# Fitting a minibinder to SsrA-binding protein

A phenylalanine on a β-strand is the landmark of this site on SsrA-binding protein. Tyrosines and an isoleucine extend the hydrophobic surface around it, and charged side chains line the edges. Every effect on binding described here came from calculations on modelled structures, with nothing measured in a lab.

Target sequence: MSKKNSKNKAGSNTIALNRSARHEYFIEEKIEAGLSLQGWEVKSLRAGKANISEAYVIFRDGEAYLFGSSFLPLQAASSHVVCDPTRTRKLLLSRRELDKLESLIARQGYTVVPLALYWKQCWVKVEIGLVKGKKEHDKREDTKAREWDREKARIMKNKHRG

Starting binder, 82 residues: SIPVQRAIDILRRNHRRLKEFLGLDLRLRIRPSPEARLDVEVRGPSGKIERFSGKILPGDRLSRSAFYDLKMKFFRAINLVQ

Computed backbone of the complex, before any changes:
């Protein structure tokens, strides 16, 4: 049976999308992270009960956390335990990835937001985006253009042919 | 556009958890004159402070671009004030 493609912004493994992030931010880079979950959260995600539209990534003590995501407990899960829909959830990234992201946030005007939540085999993954505000991005592009123009002028002065 | 109060509610949504997890303190203030603005202050446990604001339009609203600019600055501030 062919897959339905008429609403296709995401594959069949997609749990949730942050649609506004693509529209409202400039996305410089996308990185795949793991996510540390409790049992009831896995069940909620299998039912597609997640919202990441107002979520963001915070860094503390060399680790990254998904903050402000909402996983709605299923009725069966809620009868077992008190479930915090907006629990702070640890993102699973390599040390290299963590160091890179923290450096870029500190020095380059970026932040990190979740873009998508999806299944990869039996694991939940989060696509996180290194993003800028579009106004801040436009300002930096103007600066780069000036630096490029200056560099071109210096290169042209150093040409000695003719 | 978005009502200013809705923007405030969204920015404050996780304030208690941010305070518990990071020791952050979030202060929001509407400044009425001469151009109305929503002022945001984020104070970290180190004493570092980030301040920023957004222009409030007639009818107590923020433009869509102003709201997302405030969110971007807020997300950055959370990480910068540690």
């Amino acid at each position: 049976m062919s897959k339905k493609n008429s609403k296709n912004k995401a594959g069949s493994n997609t749990i949730a999308l942050n649609r506004s992030a693509r529209h409202e931010y400039f996305i410089e880079e996308k990185i795949e992270a793991g996510l540390s979950l409790q049992g009831w959260e896995v069940k909620s995600l299998r039912a597609g009960k997640a919202n990441i539209s107002e979520a963001y990534v915070i860094f503390r003590d060399g680790e990254a956390y998904l903050f402000g995501s909402s996983f709605l407990p299923l009725q069966a899960a809620s009868s077992h335990v008190v479930c915090d829909p907006t629990r702070t959830r640890k993102l699973l990234l390599s040390r290299r990835e963590l160091d890179k992201l923290e450096s870029l946030i500190a020095r380059q005007g970026y932040t990190v937001v979740p873009l998508a939540l999806y299944w990869k085999q039996c694991w939940v993954k989060v696509e996180i985006g290194l993003v800028k505000g579009k106004k801040e991005h436009d300002k930096r592009e103007d600066t780069k253009a000036r630096e490029w123009d200056r560099e071109k002028a210096r290169i042209m002065k150093n040409k000695h042919r003719g | 556009s978005i009502p200013v109060q809705r923007a405030i509610d969204i920015l404050r949504r996780n304030h208690r958890r941010l305070k518990e997890f990071l020791g952050l303190d979030l202060r929001l203030r509407i400044r009425p004159s001469p151009e109305a603005r929503l002022d945001v202050e984020v104070r970290g446990p180190s004493g570092k402070i980030e301040r920023f604001s957004g222009k409030i339009l007639p009818g107590d609203r923020l433009s869509r671009s102003a709201f997302y600019d405030l969110k971007m600055k807020f997300f950055r501030a959370i990480n910068l004030v540690q």

Initially, the binder's first helix lay across that phenylalanine, target F67, and the nearby I58. Its second helix ran from target E24 and Y25 past Y56 and T111 toward I105. Each variant was built on and compared with the reference, the best design up to that point. All substitutions were in the binder.

## 1. Q82H

Q82H, at the binder's C-terminus, left predicted binding about the same. Glutamine had only grazed target F59, whereas histidine hydrogen-bonded to its backbone. A bond at a chain end may be worth little, since water competes for it. The starting design remained the reference.

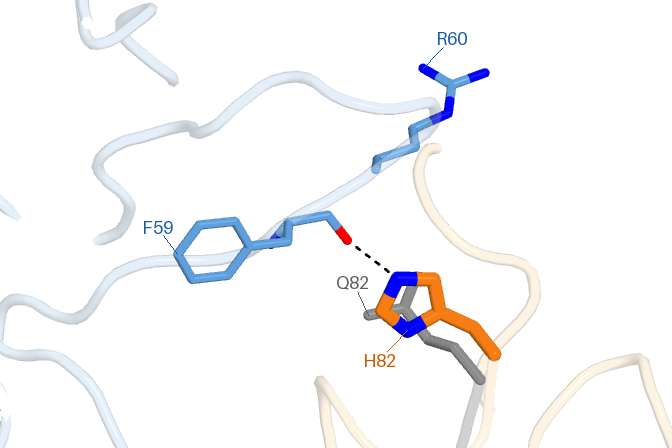
Q82H beside target F59 and R60, with the old side chain gray, the new one orange and target residues blue. Dashes in these pictures mark polar contacts in a single prediction; the text counts only contacts that most of the models share.

## 2. F21K

F21K, in the first helix, was predicted to diminish binding and was dropped. The phenylalanine had nestled among target I58, R60, Y65, F67 and T88. Lysine kept only the F67 contact and the backbone hydrogen bond to R60. A narrow, charged chain was probably a poor replacement for a broad ring on this largely nonpolar patch.

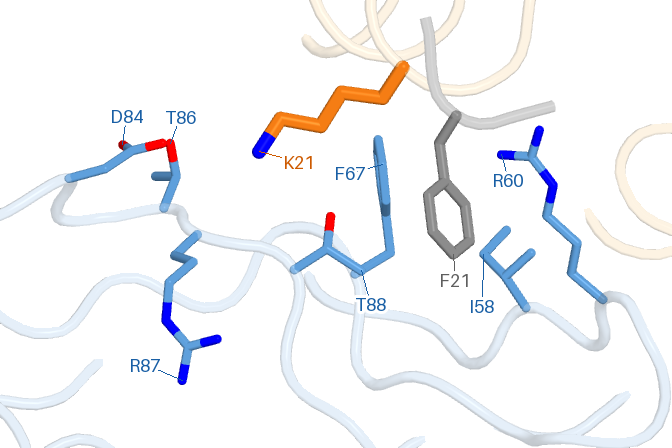
F21K among target I58, R60, F67 and T88.

## 3. R13K

Predicted binding hardly moved with R13K, also in the first helix. Arginine had brushed target E54, and lysine found no lasting partner. Binder M72 also lost touch with target G133. The swap preserved the charge at a peripheral position, which may explain the tolerance. It was not kept.

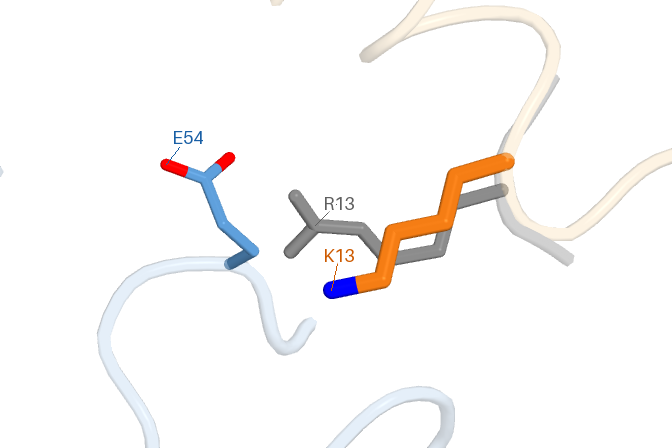
R13K near target E54.

## 4. R17T and N79L

Together, R17T and N79L made no real difference to predicted binding. In the first helix, threonine still touched target F67 but gave up arginine's salt bridge to D84 and hydrogen bond to T86. In the second, leucine traded asparagine's bonds to the backbone of target V57 and F59 for contact with T111. Nonpolar burial may have offset the polar losses, but the pair could not be disentangled. Neither was retained.

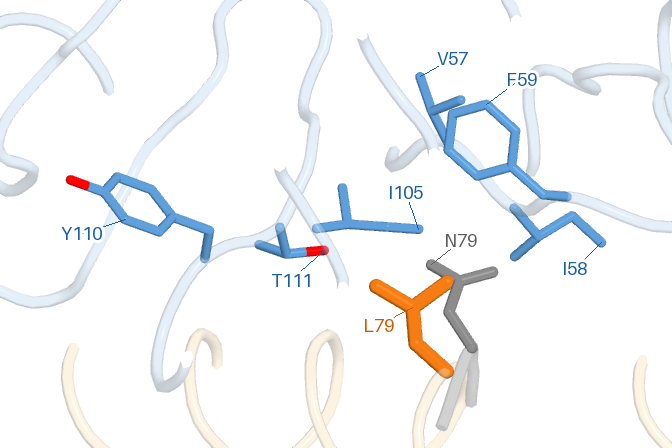
N79L beside target V57, F59 and T111.

## 5. L80F

L80F, late in the second helix, was expected to diminish binding and was discarded. Leucine had lightly touched target I105 and A106, while phenylalanine made no stable contact. Binder F75 also lost target T111 and V113, and binder R76 lost its bond to the I105 backbone. The larger ring may have unsettled this stretch of helix.

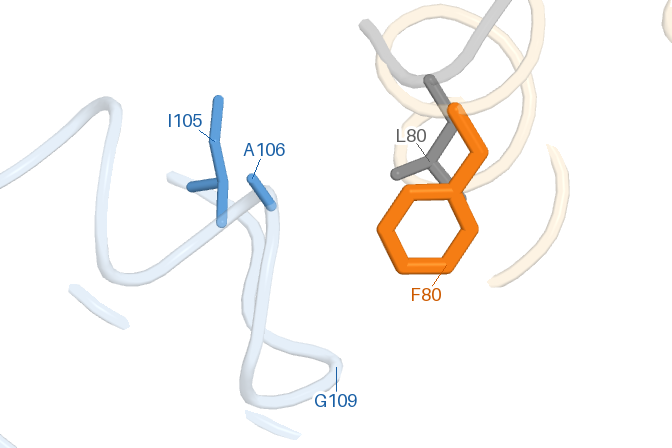
L80F near target I105, A106 and G109.

## 6. L18M

The model predicted that L18M, in the first helix, would diminish binding. Both side chains rested on target F67, so the contacts did not explain the drop. Methionine is more flexible than leucine and may cost more to hold in place. Leucine stayed.

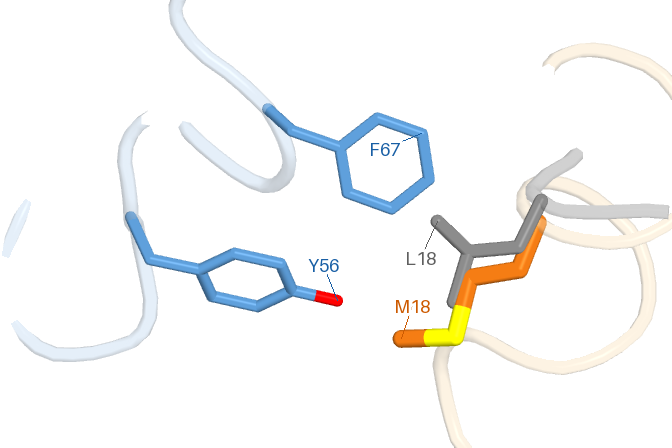
L18M next to target Y56 and F67.

## 7. V40I and M72A

V40I with M72A was predicted to boost binding, and this variant became the reference. Position 40, on the binder's second strand, had no steady target contact with either side chain. In the second helix, M72 had spread across target Y25, T111 and V131 through G133, while alanine touched only Y25.

The binder shifted: its N14 gained a hydrogen bond to target Y56, and its R76 settled against I105 while releasing the Y110 backbone. Removing methionine may have allowed a better seating, though a contribution from V40I could not be excluded.

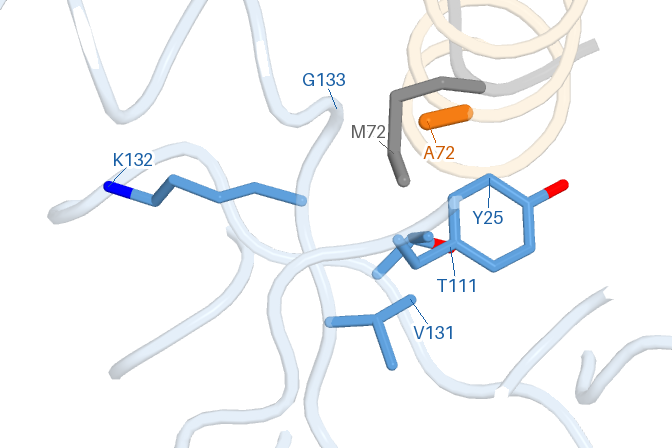
M72A facing target Y25, T111 and V131 through G133.

## 8. R17L

R17L left computed binding essentially level and was not adopted. In the new reference, this first-helix arginine leaned on target F67 and T86; leucine kept only F67. Binder N14 moved from target Y56 to F67, and binder L18 picked up Y56. The positive charge at position 17 appeared dispensable.

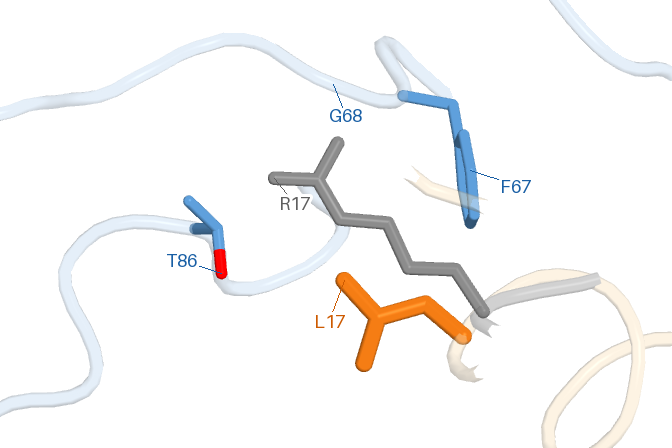
R17L beside target F67 and T86.

## 9. A72K

No clear change in predicted binding followed A72K, in the second helix. Lysine kept alanine's contact with target Y25, added T111, K132 and G133, and formed a salt bridge to E136 and a backbone hydrogen bond to T111. However, the binder shifted again, its F21 exchanging target F67 for I58 and its N14 leaving Y56. Gains and losses may have cancelled, so a long side chain was tolerable here without being an advantage. Alanine remained.

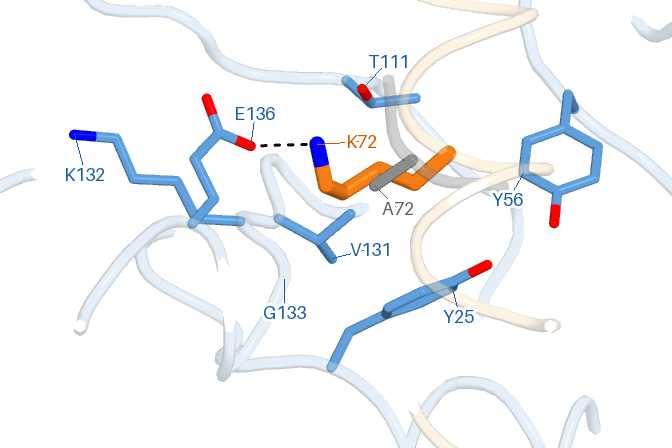
A72K with target Y25, T111, K132, G133 and E136.

## 10. I8T and R17Q

A boost in binding was predicted for I8T plus R17Q, both in the first helix, and both entered the reference. Position 8 stayed clear of the target. Like arginine, Q17 lay on target F67, but it also hydrogen-bonded to T86, including its backbone. Binder I10 reached target E54, and binder N14 switched from Y56 to F67.

Glutamine plausibly suited this border, with a nonpolar stem for the ring and an amide for the loop beyond. Neither substitution was tested alone, so the credit stayed shared.

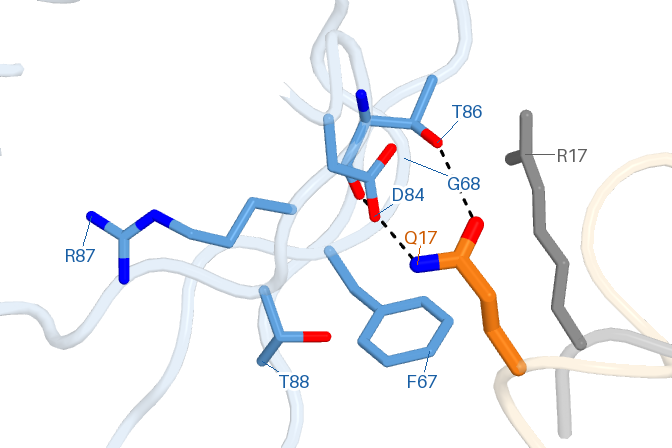
R17Q near target F67 and T86.

## 11. L22T and Y68M

L22T and Y68M were jointly about neutral for predicted binding and were set aside. In the first helix, threonine kept leucine's contact with target I58 but lost R60. In the second, methionine covered target S20, E24 and Y25 as tyrosine had, losing the hydrogen bond to S20 while a backbone bond to Y25 appeared. Covering this surface may have mattered more than having a ring.

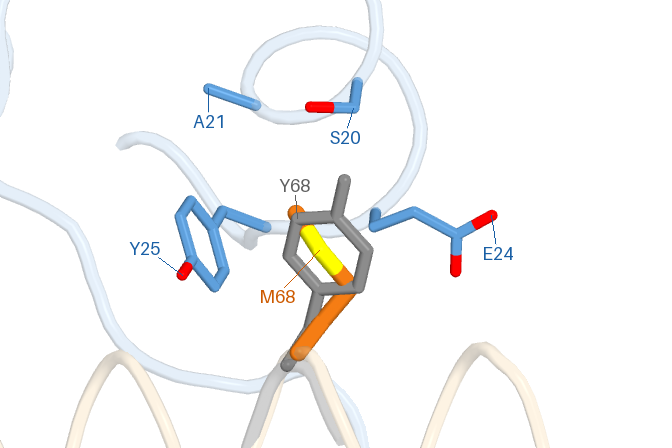
Y68M against target S20, E24 and Y25.

## 12. L18F

L18F was predicted to diminish binding and went no further. The ring added target Y56 to leucine's contact with F67, but binder F21, a turn along the first helix, lost R60 and F67. Crowding of that neighbour was a possible cause. Together with the methionine result, this suggested a preference for leucine's compact, branched shape.

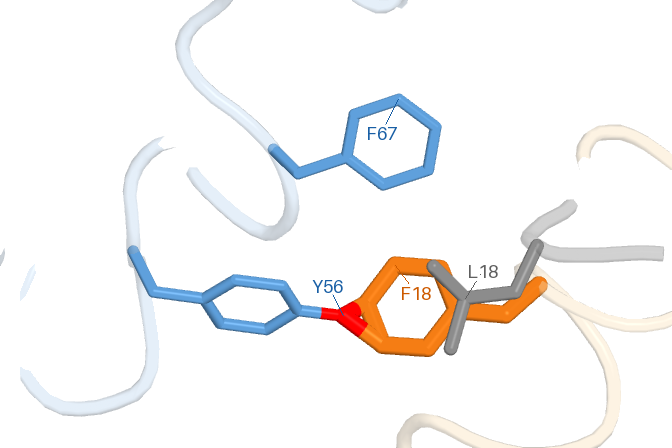
L18F beside target Y56 and F67.

## 13. K71E and Q82W

Combining K71E and Q82W was predicted to diminish binding sharply, and both were rejected. In the second helix, glutamate replaced lysine's salt bridge to target E54 with a hydrogen bond to Y25, putting a negative charge near an acidic residue. Binder R13 took over the bridge.

The terminal tryptophan spread over target I58, F59 and R60, where glutamine had barely reached F59, while binder F21 lost R60. Charge repulsion, crowding by tryptophan, or both could have been responsible.

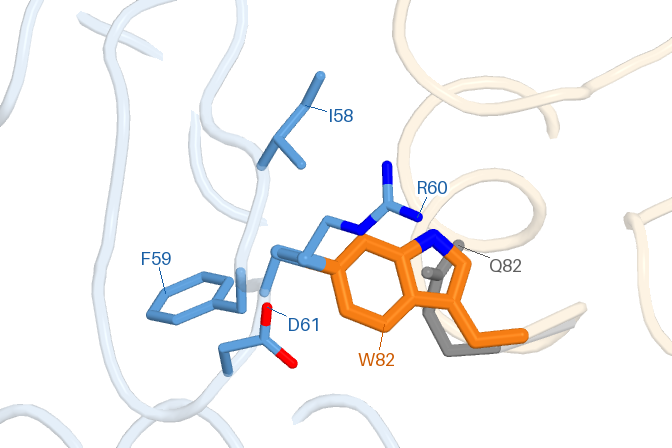
Q82W alongside target I58, F59 and R60.

## 14. S65H and N79M

S65H and N79M, both in the second helix, were expected to diminish binding and were not carried forward. Serine had skimmed target K135, whereas histidine hydrogen-bonded to E24. Methionine touched target I58, F59 and I105 but lacked asparagine's bond to the F59 backbone. Binder D69 also lost target G133 and K135, and binder R76 stopped leaning on I105.

Since leucine at 79 had been tolerated in another pairing, the missing asparagine bond was not a sufficient explanation.

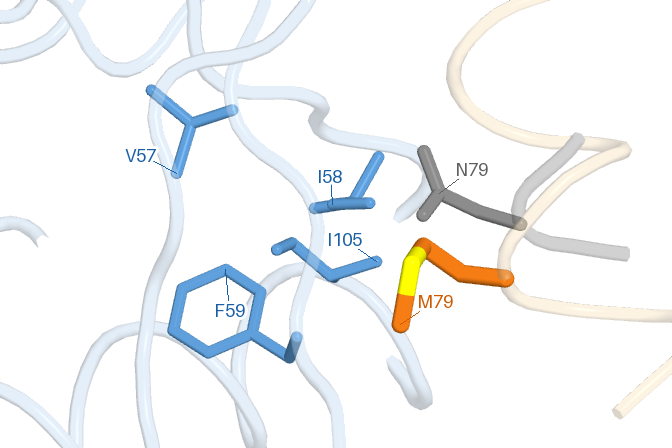
N79M near target I58, F59 and I105.

## 15. K71L

On its own, K71L was predicted to diminish binding, so lysine stayed. Leucine lost the salt bridge to target E54 and scarcely reached Y25. Binder R13 again paired with E54, apparently without making up the loss. Both replacements at this second-helix position pointed to a preference for positive charge, and this one isolated the effect.

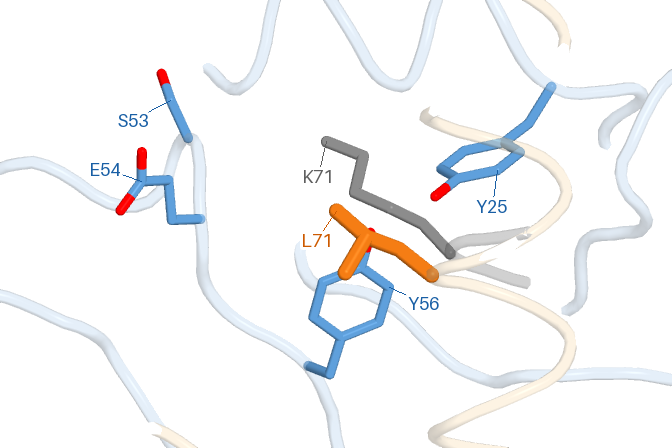
K71L near target Y25, E54 and Y56.

## 16. A72M and R76N

Predicted binding diminished steeply with A72M and R76N, a second-helix pair that was discarded. Methionine reached beyond alanine's partner, target Y25, to Y110, T111, K132 and G133. Arginine had bonded to the backbone of target I105 and A106 and lain against I105, G109 and Y110; asparagine managed only a bond to the Y110 backbone. Binder R64 also lost its bridge to target E24, and binder Y68 lost Y25 and its S20 bond.

Arginine's reach probably suited the exposed carbonyls at the end of the target helix, but the returning methionine may have shared the blame.

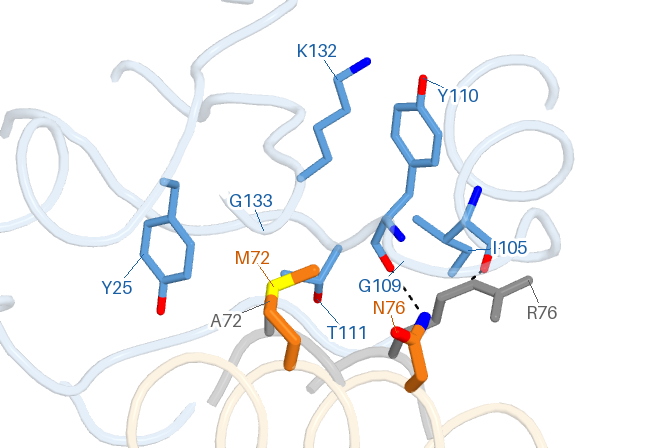
R76N and A72M with target Y25, I105, Y110 and T111.

## 17. A36N

A36N was predicted to boost binding and gave a new reference. Neither side chain at this second-strand position made steady target contact. Elsewhere, binder L18 gained target I58, R64 bonded to target S20, and Y68 gained a backbone bond to target Y25. Meanwhile, binder I10 and N14 lost contacts and Q17 lost its bond to the target T86 backbone. The effect was presumably indirect, and the contacts did not reveal its cause.

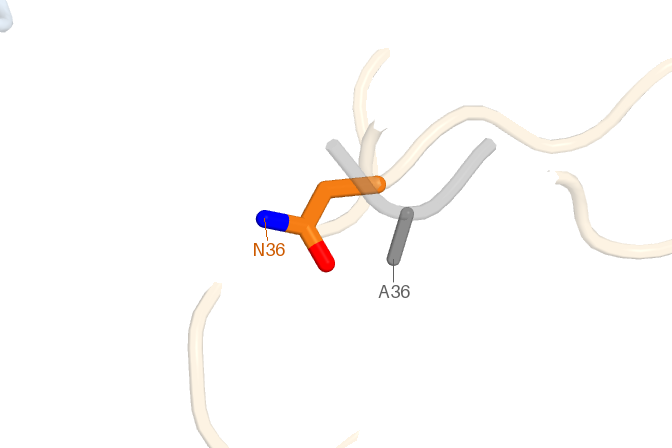
A36N, with the old binder overlaid on the new pose and no target residue close enough to draw.

## 18. R37Q

R37Q had no appreciable effect on predicted binding and was not kept. Neither arginine nor glutamine engaged the target consistently from the second strand, suggesting that this charge contributed little.

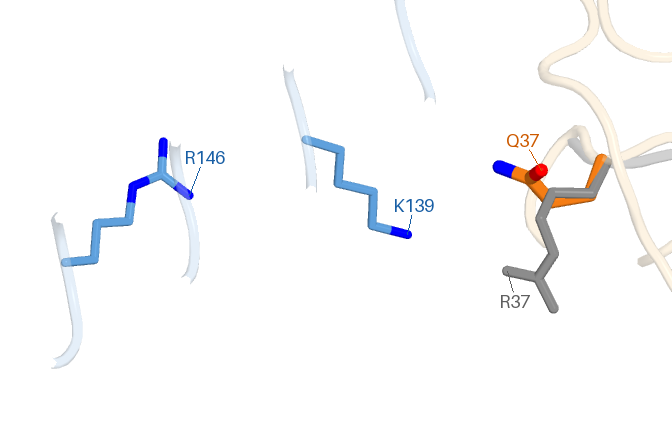
R37Q with target K139 and R146.

## What the predictions favor

The best design was variant 17, carrying I8T, R17Q, A36N, V40I and M72A. It was predicted to bind far better than the start, with a confidently modelled interface.

Its sequence: SIPVQRATDILRRNHRQLKEFLGLDLRLRIRPSPENRLDIEVRGPSGKIERFSGKILPGDRLSRSAFYDLKAKFFRAINLVQ

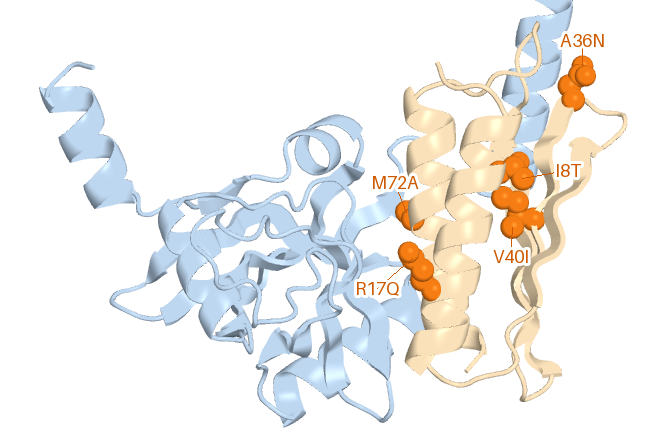
The final complex, with the target pale blue, the binder pale orange and side chains that differ from the start as orange spheres.

On the first helix, the predictions favored leucine at 18 against target I58 and F67, and phenylalanine at 21 against R60, Y65 and T88. Glutamine suited position 17 beside target F67, though it arrived with another substitution.

On the second helix, they favored a positive charge at 71 for target E54 and, less certainly, arginine at 76 for the I105 and A106 backbone. Alanine sufficed at 72, with lysine comparable. Binder F75 covered target Y56, I58 and F67 but was never varied. Binder R64 and Y68 held the edge around target E24, and N79 bonded to the V57 and F59 backbone, although variants replacing Y68 or N79 could be neutral.

The predictions argued against lysine at 21, methionine or phenylalanine at 18, phenylalanine at 80, and removing the positive charge at 71. Extra contacts alone were a poor guide: the models favored side chains that fitted their own patch and left their neighbours well seated.